# Reading an antibody interface with HisH

The target is the bacterial imidazole glycerol phosphate synthase subunit HisH: MTVIIDTGCANLASVRFAFERLGAPAHISADADTILSAERVILPGVGSAQAAMVQLEQRGLLPVLPRIEQPLLGICLGMQLLGERSDEGNTTLPGLLPFTTERLKVGDQPLPHMGWNTLEPVDHPLFAGIRKGDYVYFVHSYGVACSDLTLARCDYGQPFSASVGRGNIMGVQFHPERSGAVGARILKNFLEIPA

The starting binder is an antibody Fv: VH: QVQLVQSGAEVKKPGASVKVSCKGSGYDSNVLAIHWVRQAPGQRLEWIGEIKLFTGRAKYNQKFKGRVTLTVDISASTAYMELSSLRSEDTAVYYCARQGFIISLDIWGQGTLVTVSS VL: DVVMTQSPLSLPVTPGEPASISCRSSQSLENSDGDNNLNWYLQKPGQSPQLLIYGASNRFSGVPDRFSGSGSGTDFTLKISRVEAEDVGVYYCMQDLHRPWTFGQGTKVEIK

Co-folded model of the target and the binder:
């Protein structure tokens, strides 16, 4: 059973529907025992980093996150919450992975980075069957620089990590639930990563 | 009211180790890290390192590389700093201080004097 | 390491008069979003440091409004509009953007 952490977002339906379309229904919960006993965990996120941290605190979820040993996938803001710090609101984060999130430096290109853009994945199970140049949907103004954590690169004014991960912890900056066949394949790959 | 209470003063010989404790009145869920800072007599404050409370991951000032170990016992709401291979120039007051989401080092412990003398 | 330089290092003041302390950093303290990672502390005689200002200009809870911070990038100022006897001690600036975190030398404020 896959559990989507109820981070207090107004709408988790698109992520839930994406898993239903894969034939692998997901359960939304903020209960620590439910999350820690799940086979796989999704950390979604919307809004600002600071607002998300307040919600995680109020729901008692901050001490839960580092206890998750099952495959964990952070989506969009949820990926960024896995890091140590975000420049958005100058926010200190739980530090599950050693990265920082910064405002994208894109010159004259607009922020947010909104629309379809290409991936350059590394050889990792999350991106099995995904090729350089495959398109996914982005909407974000803040991103993570490329590093040894990077599972997929993307360019928008600068290169950035479209995905990060180490061990059981993974994240994607894009919205796989809104990325058509490519996004569906990435979610399917996540379901197939050994627990 | 949040307080950080440190262990008492210590006198050590060169080459020994010291372990200073820092007990909170319960780590509120908005406290993310404990930092350690020292102040030698008449000198500026010097950052030693930090430990993330929920992951146990530590980062250190390279000046202390290999001599400092930071740990935390969440159930006891207590952080520890161990400094080994003590030298006379390590004589200082050692402080712990907390970090929340937005504000760094807003609450400090009372300090622990460590004196290193032969 | 980011070097933090305070001026003056000693500041005798008459009660009721203003005081101003400068802090300069060897690197910018602006994050990618333009926020400044500069904090001010007061260490009264025999006490631990106490936070006055965070993020260059934000007064910490319970700090009197006679304290104000300003500046950006590499140049920052702490002002005390009217110094009171309880304001004596050593004032430190500290940057929390770049590891290791570093402090200024301190400015000793004393009543003359």
């Amino acid at each position: 059973m896959t559990v989507i952490i109820d981070t207090g977002c107004a709408n988790l339906a698109s992520v839930r529907f994406a898993f239903e379309r894969l034939g692998a229904p997901a359960h939304i919960s903020a209960d620590a025992d439910t999350i820690l006993s799940a086979e796989r965990v999704i950390l979604p996120g919307v809004g600002s980093a600071q607002a998300a941290m307040v919600q995680l605190e109020q729901r008692g979820l901050l001490p839960v996150l580092p206890r998750i040993e099952q495959p964990l996938l952070g989506i969009c803001l949820g990926m960024q919450l896995l890091g140590e710090r975000s420049d958005e609101g100058n926010t200190t984060l739980p530090g599950l992975l050693p990265f920082t999130t910064e405002r994208l430096k894109v010159g004259d290109q607009p922020l947010p980075h909104m629309g379809w853009n290409t991936l350059e994945p590394v050889d990792h199970p999350l991106f099995a069957g995904i090729r350089k140049g495959d398109y996914v949907y982005f909407v974000h103004s803040y991103g993570v620089a490329c590093s040894d954590l990077t599972l997929a690169r993307c360019d928008y004014g600068q290169p950035f990590s479209a995905s990060v991960g180490r061990g059981n912890i993974m994240g994607v900056q894009f919205h796989p639930e809104r990325s058509g066949a490519v996004g569906a394949r990435i979610l399917k790959n996540f379901l197939e990563i050994p627990a | 009211q949040v307080q950080l209470v440190q262990s008492g003063a210590e006198v050590k010989k060169p080459g020994a180790s010291v372990k200073v404790s820092c007990k909170g009145s319960g780590y509120d869920s908005n406290v993310l890290a404990i930092h350690w800072v020292r102040q030698a007599p008449g000198q500026r404050l010097e950052w030693i390192g930090e430990i993330k409370l929920f992951t146990g991951r530590a980062k250190y000032n390279q000046k202390f590389k290999g001599r400092v170990t930071l740990t935390v016992d969440i159930s006891a709401s207590t952080a520890y700093m161990e400094l080994s291979s003590l030298r006379s120039e390590d004589t200082a007051v050692y402080y712990c201080a907390r970090q929340g989401f937005i504000i760094s080092l807003d609450i400090w412990g009372q300090g622990t004097l460590v004196t290193v003398s032969s | 390491d980011v070097v933090m330089t305070q001026s003056p290092l000693s500041l005798p003041v008459t009660p009721g008069e203003p005081a101003s302390i400068s802090c300069r950093s060897s690197q910018s303290l602006e994050n990618s979003d333009g926020d400044n990672n500069l904090n001010w502390y007061l260490q009264k005689p025999g006490q631990s440091p106490q936070l006055l200002i965070y993020g260059a200009s934000n007064r910490f809870s319970g700090v009197p409004d006679r304290f104000s911070g300003s500046g950006s990038g590499t140049d920052f100022t702490l002002k005390i509009s009217r110094v009171e006897a309880e304001d004596v001690g050593v004032y430190y600036c500290m940057q929390d953007l770049h590891r290791p975190w570093t402090f200024g030398q301190g400015t000793k404020v004393e009543i003359k």

The site spans a helical patch around target Met53 and Glu57, a loop from Glu84 to Leu96, and nearby Arg103 and Tyr142. Binder residues are marked VH or VL, and unmarked residues belong to the target. Numbering is sequential along each chain.

Nothing here is measured: every structure and outcome is a computed prediction. Each mutant is built from, and compared with, the best design so far, and its mutations carry forward only where stated.

## CDR-L1 and the loop around target Asp87

Problem: VL Asn31 hydrogen bonds to Asn90 and the Asp87 backbone, while VL Asp35 grazes that loop. With VL N31L+D35P, would predicted binding get stronger?

Solution: No, it would weaken greatly, and no reliable pose emerges. Leucine cannot make those bonds and proline restricts the backbone, so either could be responsible.

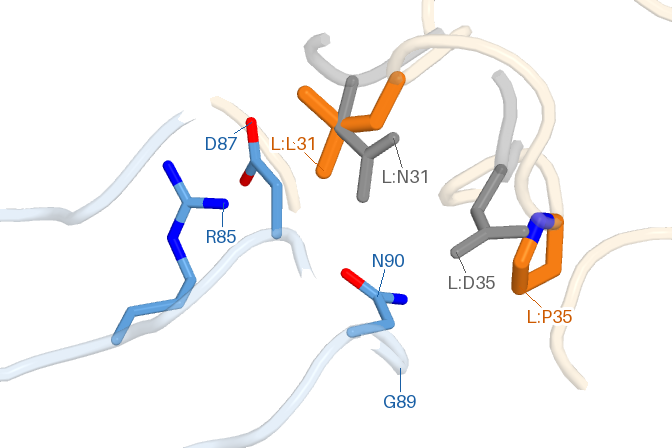
VL N31L+D35P, laid onto the earlier pose near Arg85, Asp87, Gly89 and Asn90, with old side chains gray, new ones orange and target residues blue. Only one of the repeated predictions is pictured each time, with dashes for its possible hydrogen bonds; the text goes by what most predictions agree on, which may be fewer bonds.

Problem: VL Asp33 forms a salt bridge with Arg103, hydrogen bonds to Tyr142 and rests against Asp87. Which way does predicted affinity move with VL D33Q?

Solution: Sharply downward, with no dependable pose. Glutamine is longer and uncharged, which suggests that this spot needs a short acid facing Arg103.

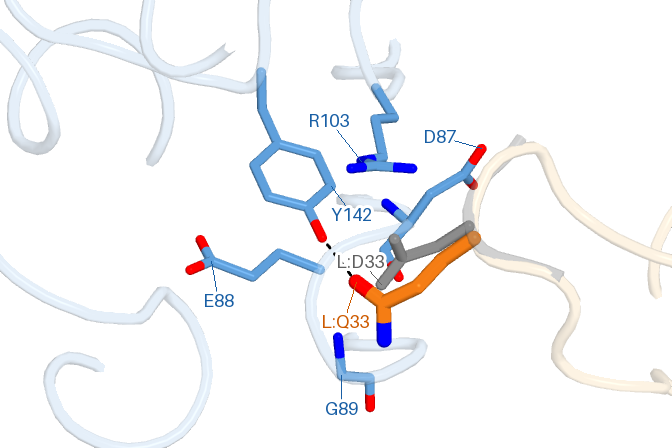
VL D33Q near Asp87, Arg103 and Tyr142.

Problem: VL N31D+D35Y replaces the asparagine bonded to Asp87 and Asn90, and the aspartate skimming their loop. Does it improve modelled binding, or is it a liability?

Solution: It is a serious liability. VL Asp31 gains a salt bridge with Arg85 but sits near Asp87, where like charges probably repel. VL Tyr35 leans on Asn90, and the hydrogen bonds from VH Ser29 to Glu57 and VL Asn37 to Asn90 disappear.

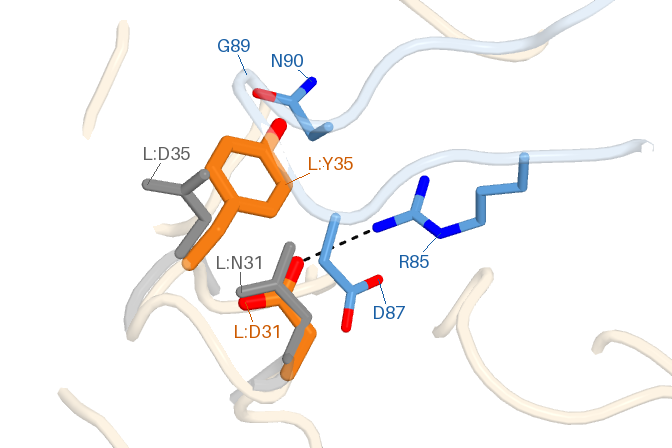
VL N31D+D35Y near Arg85, Asp87 and Asn90.

Problem: VH Leu32 nestles against Met53, Thr92 and Leu93, and VL Asn31 bonds to Asp87 and Asn90. Is VH L32V + VL N31G predicted to bind more strongly?

Solution: No, it appears far weaker and cannot be placed with confidence. Both side chains shrink, so lost packing, lost hydrogen bonds or a looser loop could contribute.

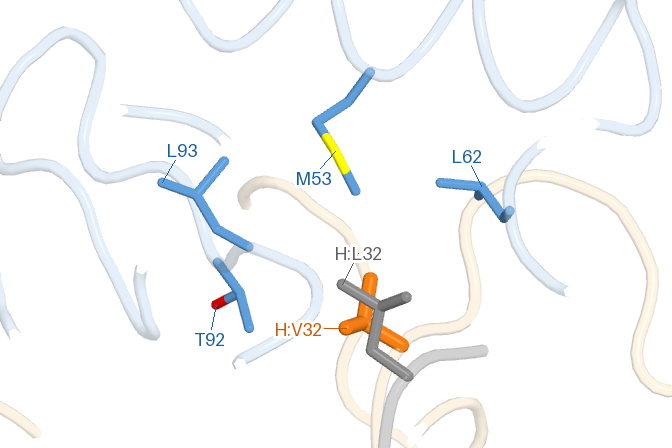
VH L32V near Met53, Leu62, Thr92 and Leu93.

## CDR-H2, CDR-H3 and the backbone around target Thr92

Problem: VH Arg57 hydrogen bonds to the Gly95 and Leu96 backbone, and VL Asn37 to Asn90. With VH R57H + VL N37G, would predicted binding get stronger?

Solution: No, it would stay about the same. VH His57 only brushes Gly95, VL Gly37 has no lasting contact, and VL Asn31 loses its bond to Asp87. These bonds seem dispensable.

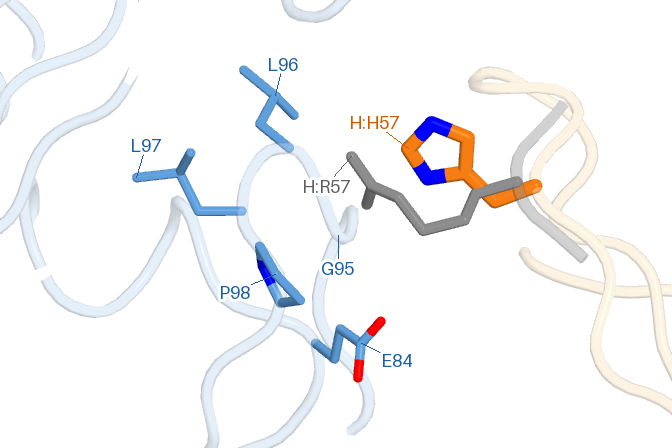
VH R57H near Glu84, Gly95 and Leu96.

Problem: VH Lys52 hydrogen bonds to the Leu93 backbone. Which way does predicted affinity move with VH K52R?

Solution: Upward, and the mutation carries forward. VH Arg52 keeps that bond, lies against Glu84 and bonds to its backbone too, while VH Asn30 gains contact with Glu57. Arginine's broad guanidinium group probably bridges backbone carbonyls that lysine's single amine cannot span.

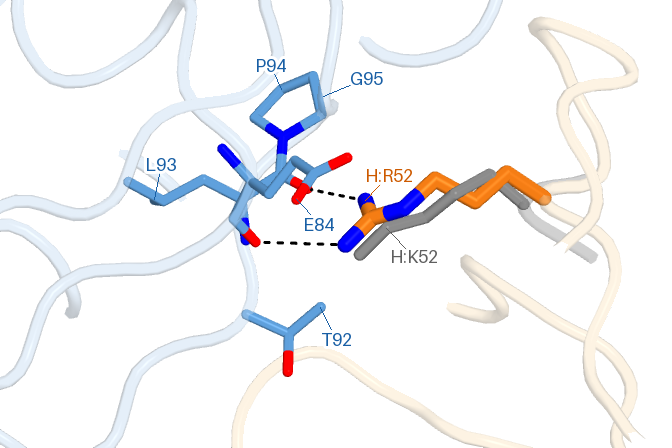
VH K52R near Glu84, Leu93 and Gly95.

Problem: VH Phe101 contacts Met53, Val54 and Glu57 and pairs backbones with Thr92, and VL Asn37 bonds to Asn90. Does VH F101I + VL N37L improve modelled binding, or is it a liability?

Solution: It improves modelled binding, and both mutations carry forward. VH Ile101 keeps all those partners but Val54, its backbone and that of VH Gly100 gain bonds to Thr92, and VL Leu37 rests on Asn90. VH Leu32, VH Ile102 and VL Asn31 give up some contact. A smaller side chain may seat CDR-H3 better, but neither mutation is tested alone.

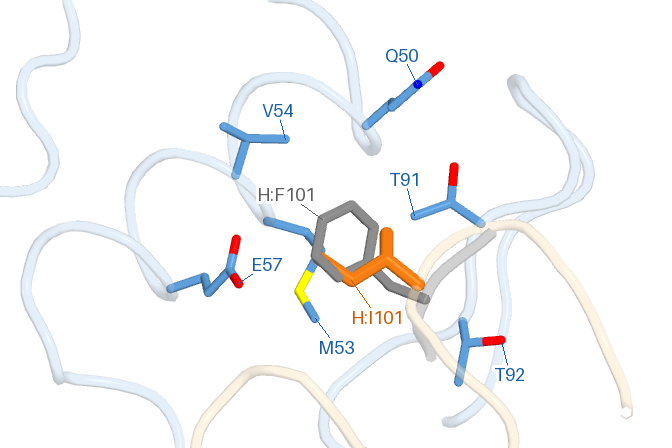
VH F101I near Met53, Val54, Glu57 and Thr92.

Problem: VH Arg57 now pairs with Glu84 besides bonding to Gly95 and Leu96, and VH Ile101 contacts Met53, Glu57 and Thr92. Is VH R57N+I101L predicted to bind more strongly?

Solution: No, it appears comparable. VH Asn57 just reaches Gly95, while VH Leu101 touches Met53 and Thr91 and preserves the backbone bonds to Thr92. Either aliphatic side chain seems to suit the helical patch.

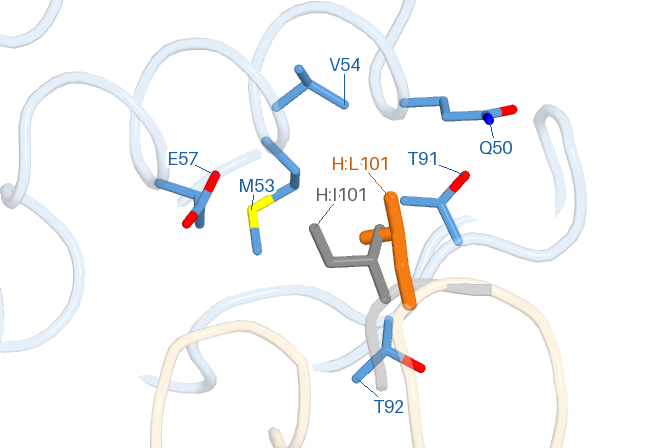
VH I101L near Met53, Thr91 and Thr92.

## The light chain beside target Asp87 and Arg103

Problem: VL Asp35 makes glancing contact with Asp87 and Asn90. With VL D35V, would predicted binding get stronger?

Solution: No, it would hardly change. VL Val35 merely skims Asn90, so the position looks peripheral. Elsewhere, VH Ile102 regains Thr91 and VL Asn31 its bond to Asp87, while VL Ser32 loses Glu102.

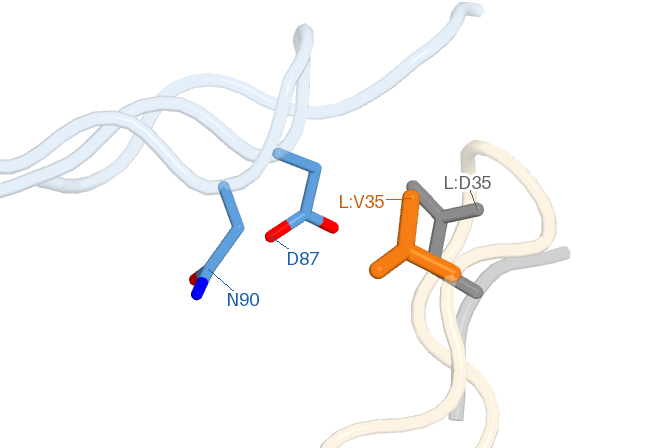
VL D35V near Asp87 and Asn90.

Problem: VH Ile101 lies against Met53 and Glu57, while VL Ser32 touches Glu102 and hydrogen bonds to Asp87 and the Arg103 backbone. Which way does predicted affinity move with VH I101Q + VL S32K?

Solution: Steeply downward, leaving no trustworthy pose. A polar amide may suit Met53 poorly, and lysine may be too long and too positive beside Arg103.

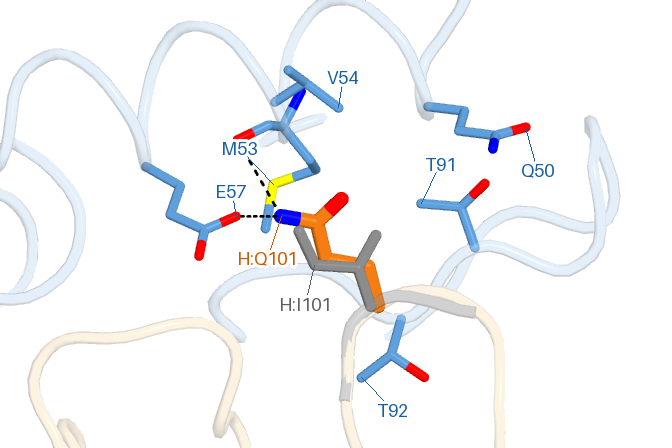
VH I101Q near Met53, Val54, Glu57 and Thr92.

Problem: VH Ser29 touches Glu57, and VL Ser32 bonds to Asp87 and Arg103. Does VH S29Y + VL S32W improve modelled binding, or is it a liability?

Solution: It is a major liability. VH Tyr29 finds no stable partner, and VL Trp32 lies against Arg103 and Lys105 without serine's bonds. VL Asn31 and VL Asp33 lose their packing with Asp87, suggesting that bulk displaces CDR-L1. New VH contacts with Thr92 and Pro98 do not compensate.

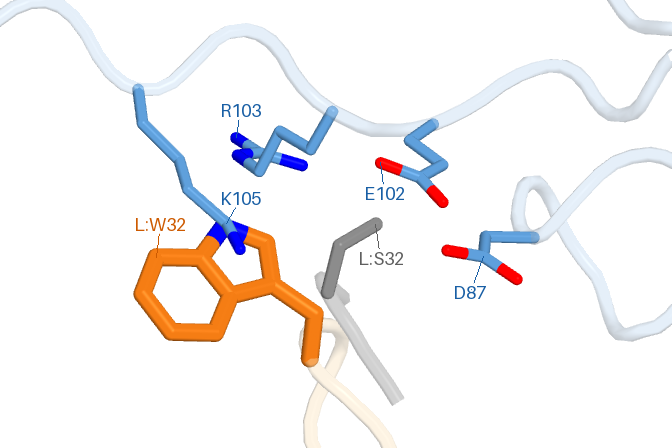
VL S32W near Asp87, Glu102, Arg103 and Lys105.

Problem: VL Leu97, in CDR-L3, scarcely reaches Arg85. Is VL L97G predicted to bind more strongly?

Solution: No, it appears comparable. Glycine makes no persistent contact, so the leucine probably adds little to the interface.

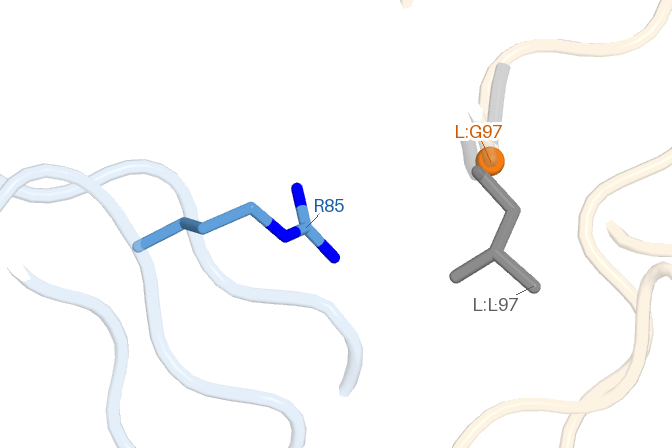
VL L97G near Arg85.

## The heavy chain between target Glu57 and Glu84

Problem: VH Arg52 bridges the Glu84 and Leu93 backbones, and VL Asn31 touches Asp87 and bonds to Asn90. With VH R52M + VL N31L, would predicted binding get stronger?

Solution: No, it would weaken instead. VH Met52 only grazes Thr92 through Pro94. VL Leu31 still touches Asp87 and Asn90, but VL Asp33 loses its salt bridge to Arg103. Both mutations remove hydrogen bond donors, a likely cost against polar loops.

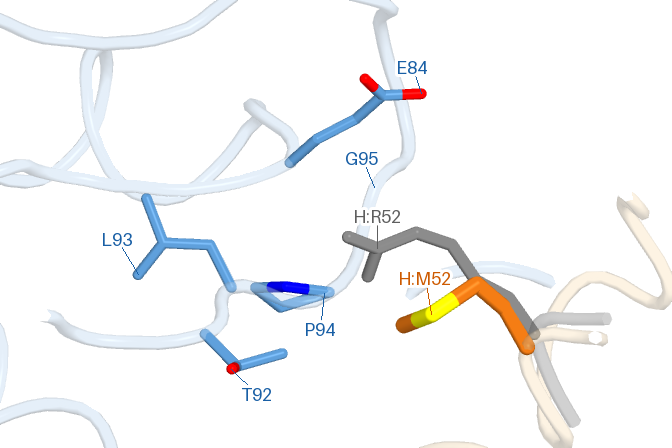
VH R52M near Glu84, Thr92, Leu93 and Pro94.

Problem: In CDR-H1, VH Ser29 touches Glu57 and VH Ala33 has no regular target partner. Which way does predicted affinity move with VH S29R+A33L?

Solution: Upward, and both mutations carry forward. VH Arg29 lies along Glu57, VH Leu33 brushes Thr92, and VH Ile101 gains Val54. Positive charge near Glu57 may help, though no salt bridge appears, or leucine may brace the neighboring loops. The contacts do not settle which.

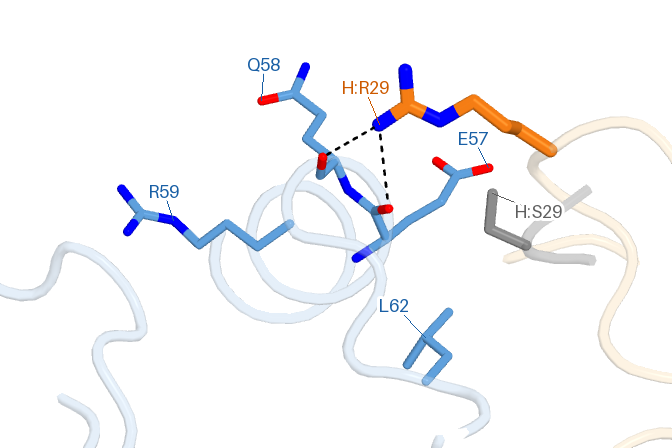
VH S29R near Glu57, Gln58, Arg59 and Leu62.

Problem: The VH Asn30 backbone bonds to Glu57, and VH Arg57 engages Glu84 and the Gly95 backbone. Does VH N30Y+R57H improve modelled binding, or is it a liability?

Solution: Neither; it is neutral. VH Tyr30 keeps the backbone bond and adds packing with Glu57, while VH His57 loses touch with the target. The effects may cancel, or both may be small.

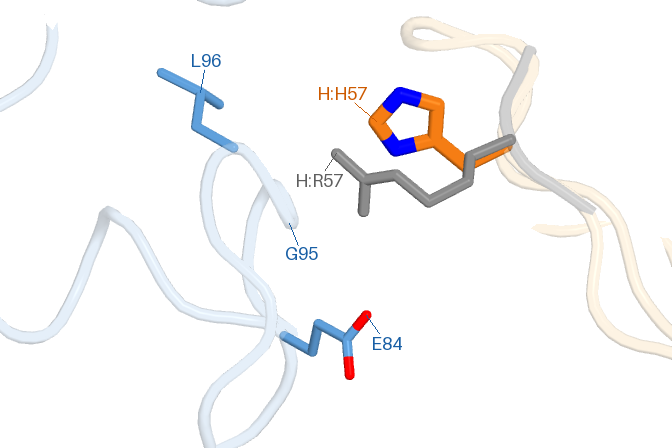
VH R57H near Glu84, Gly95 and Leu96.

Problem: VH Arg52 bonds to the Glu84 and Leu93 backbones, and VH Ile102 rests on Gln50. Is VH R52K+I102W predicted to bind more strongly?

Solution: No, it appears much weaker. VH Lys52 touches Glu84 and Gly95 without those bonds, VH Trp102 covers Gln50 and Val54, and VH Ile101 loses Glu57. Undoing VH K52R probably explains part of the drop, and tryptophan may crowd CDR-H3.

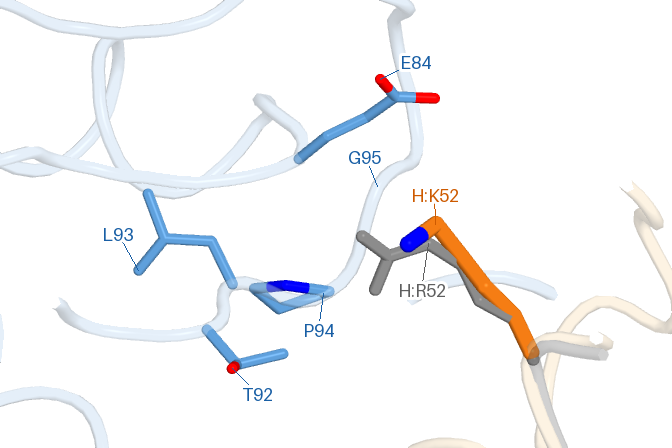
VH R52K near Glu84, Leu93 and Gly95.

Problem: VH Arg29 contacts Glu57, and VH Leu32 contacts Thr92. With VH R29K+L32V, would predicted binding get stronger?

Solution: No, it would stay about level. VH Lys29 only skims Glu57, and VH Val32 touches Met53 and Thr92. Preserving charge and hydrophobicity seems sufficient, which hints that VL N31G is the costlier half of its earlier pairing with VH L32V.

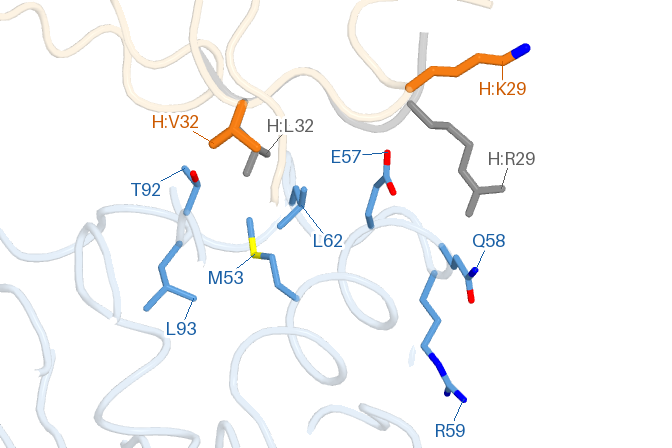
VH R29K+L32V near Met53, Glu57 and Thr92.

## The whole interface

The best design overall carries VH S29R+A33L+K52R+F101I and VL N37L, and its predicted binding ranks far above that of the start: VH: QVQLVQSGAEVKKPGASVKVSCKGSGYDRNVLLIHWVRQAPGQRLEWIGEIRLFTGRAKYNQKFKGRVTLTVDISASTAYMELSSLRSEDTAVYYCARQGIIISLDIWGQGTLVTVSS VL: DVVMTQSPLSLPVTPGEPASISCRSSQSLENSDGDNLLNWYLQKPGQSPQLLIYGASNRFSGVPDRFSGSGSGTDFTLKISRVEAEDVGVYYCMQDLHRPWTFGQGTKVEIK

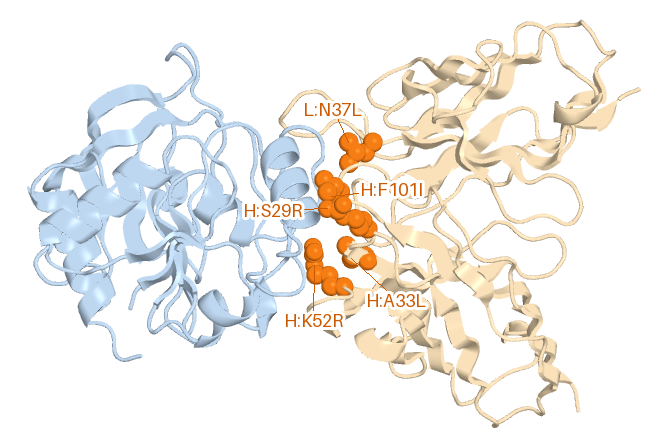
The final complex, with the target pale blue, the binder pale orange and side chains that differ from the start as orange spheres.

The predictions favor a heavy chain that hydrogen bonds to the target's loop backbone. Arginine at VH 52, spanning Glu84 and Leu93, has the clearest support because it is tested alone. At VH 101 they favor isoleucine or leucine against Met53, with the CDR-H3 backbone bonded to Thr92. VH Ile101 improves the ranking together with VL Leu37, as does VH Arg29 with VH Leu33, so credit belongs to each pair.

In CDR-L1 they favor short polar side chains: aspartate at VL 33 for Arg103 and Tyr142 and, on the evidence of paired mutations, serine at VL 32 and asparagine at VL 31 beside Asp87. VH 57 appears tolerant, as do VL 35 to valine and VL 97 to glycine.

The predictions argue against removing the acid at VL 33 or the arginine at VH 52. Less certainly, they also disfavor replacing VL Asn31, adding bulk at VL 32 or VH 102, and putting a polar side chain at VH 101.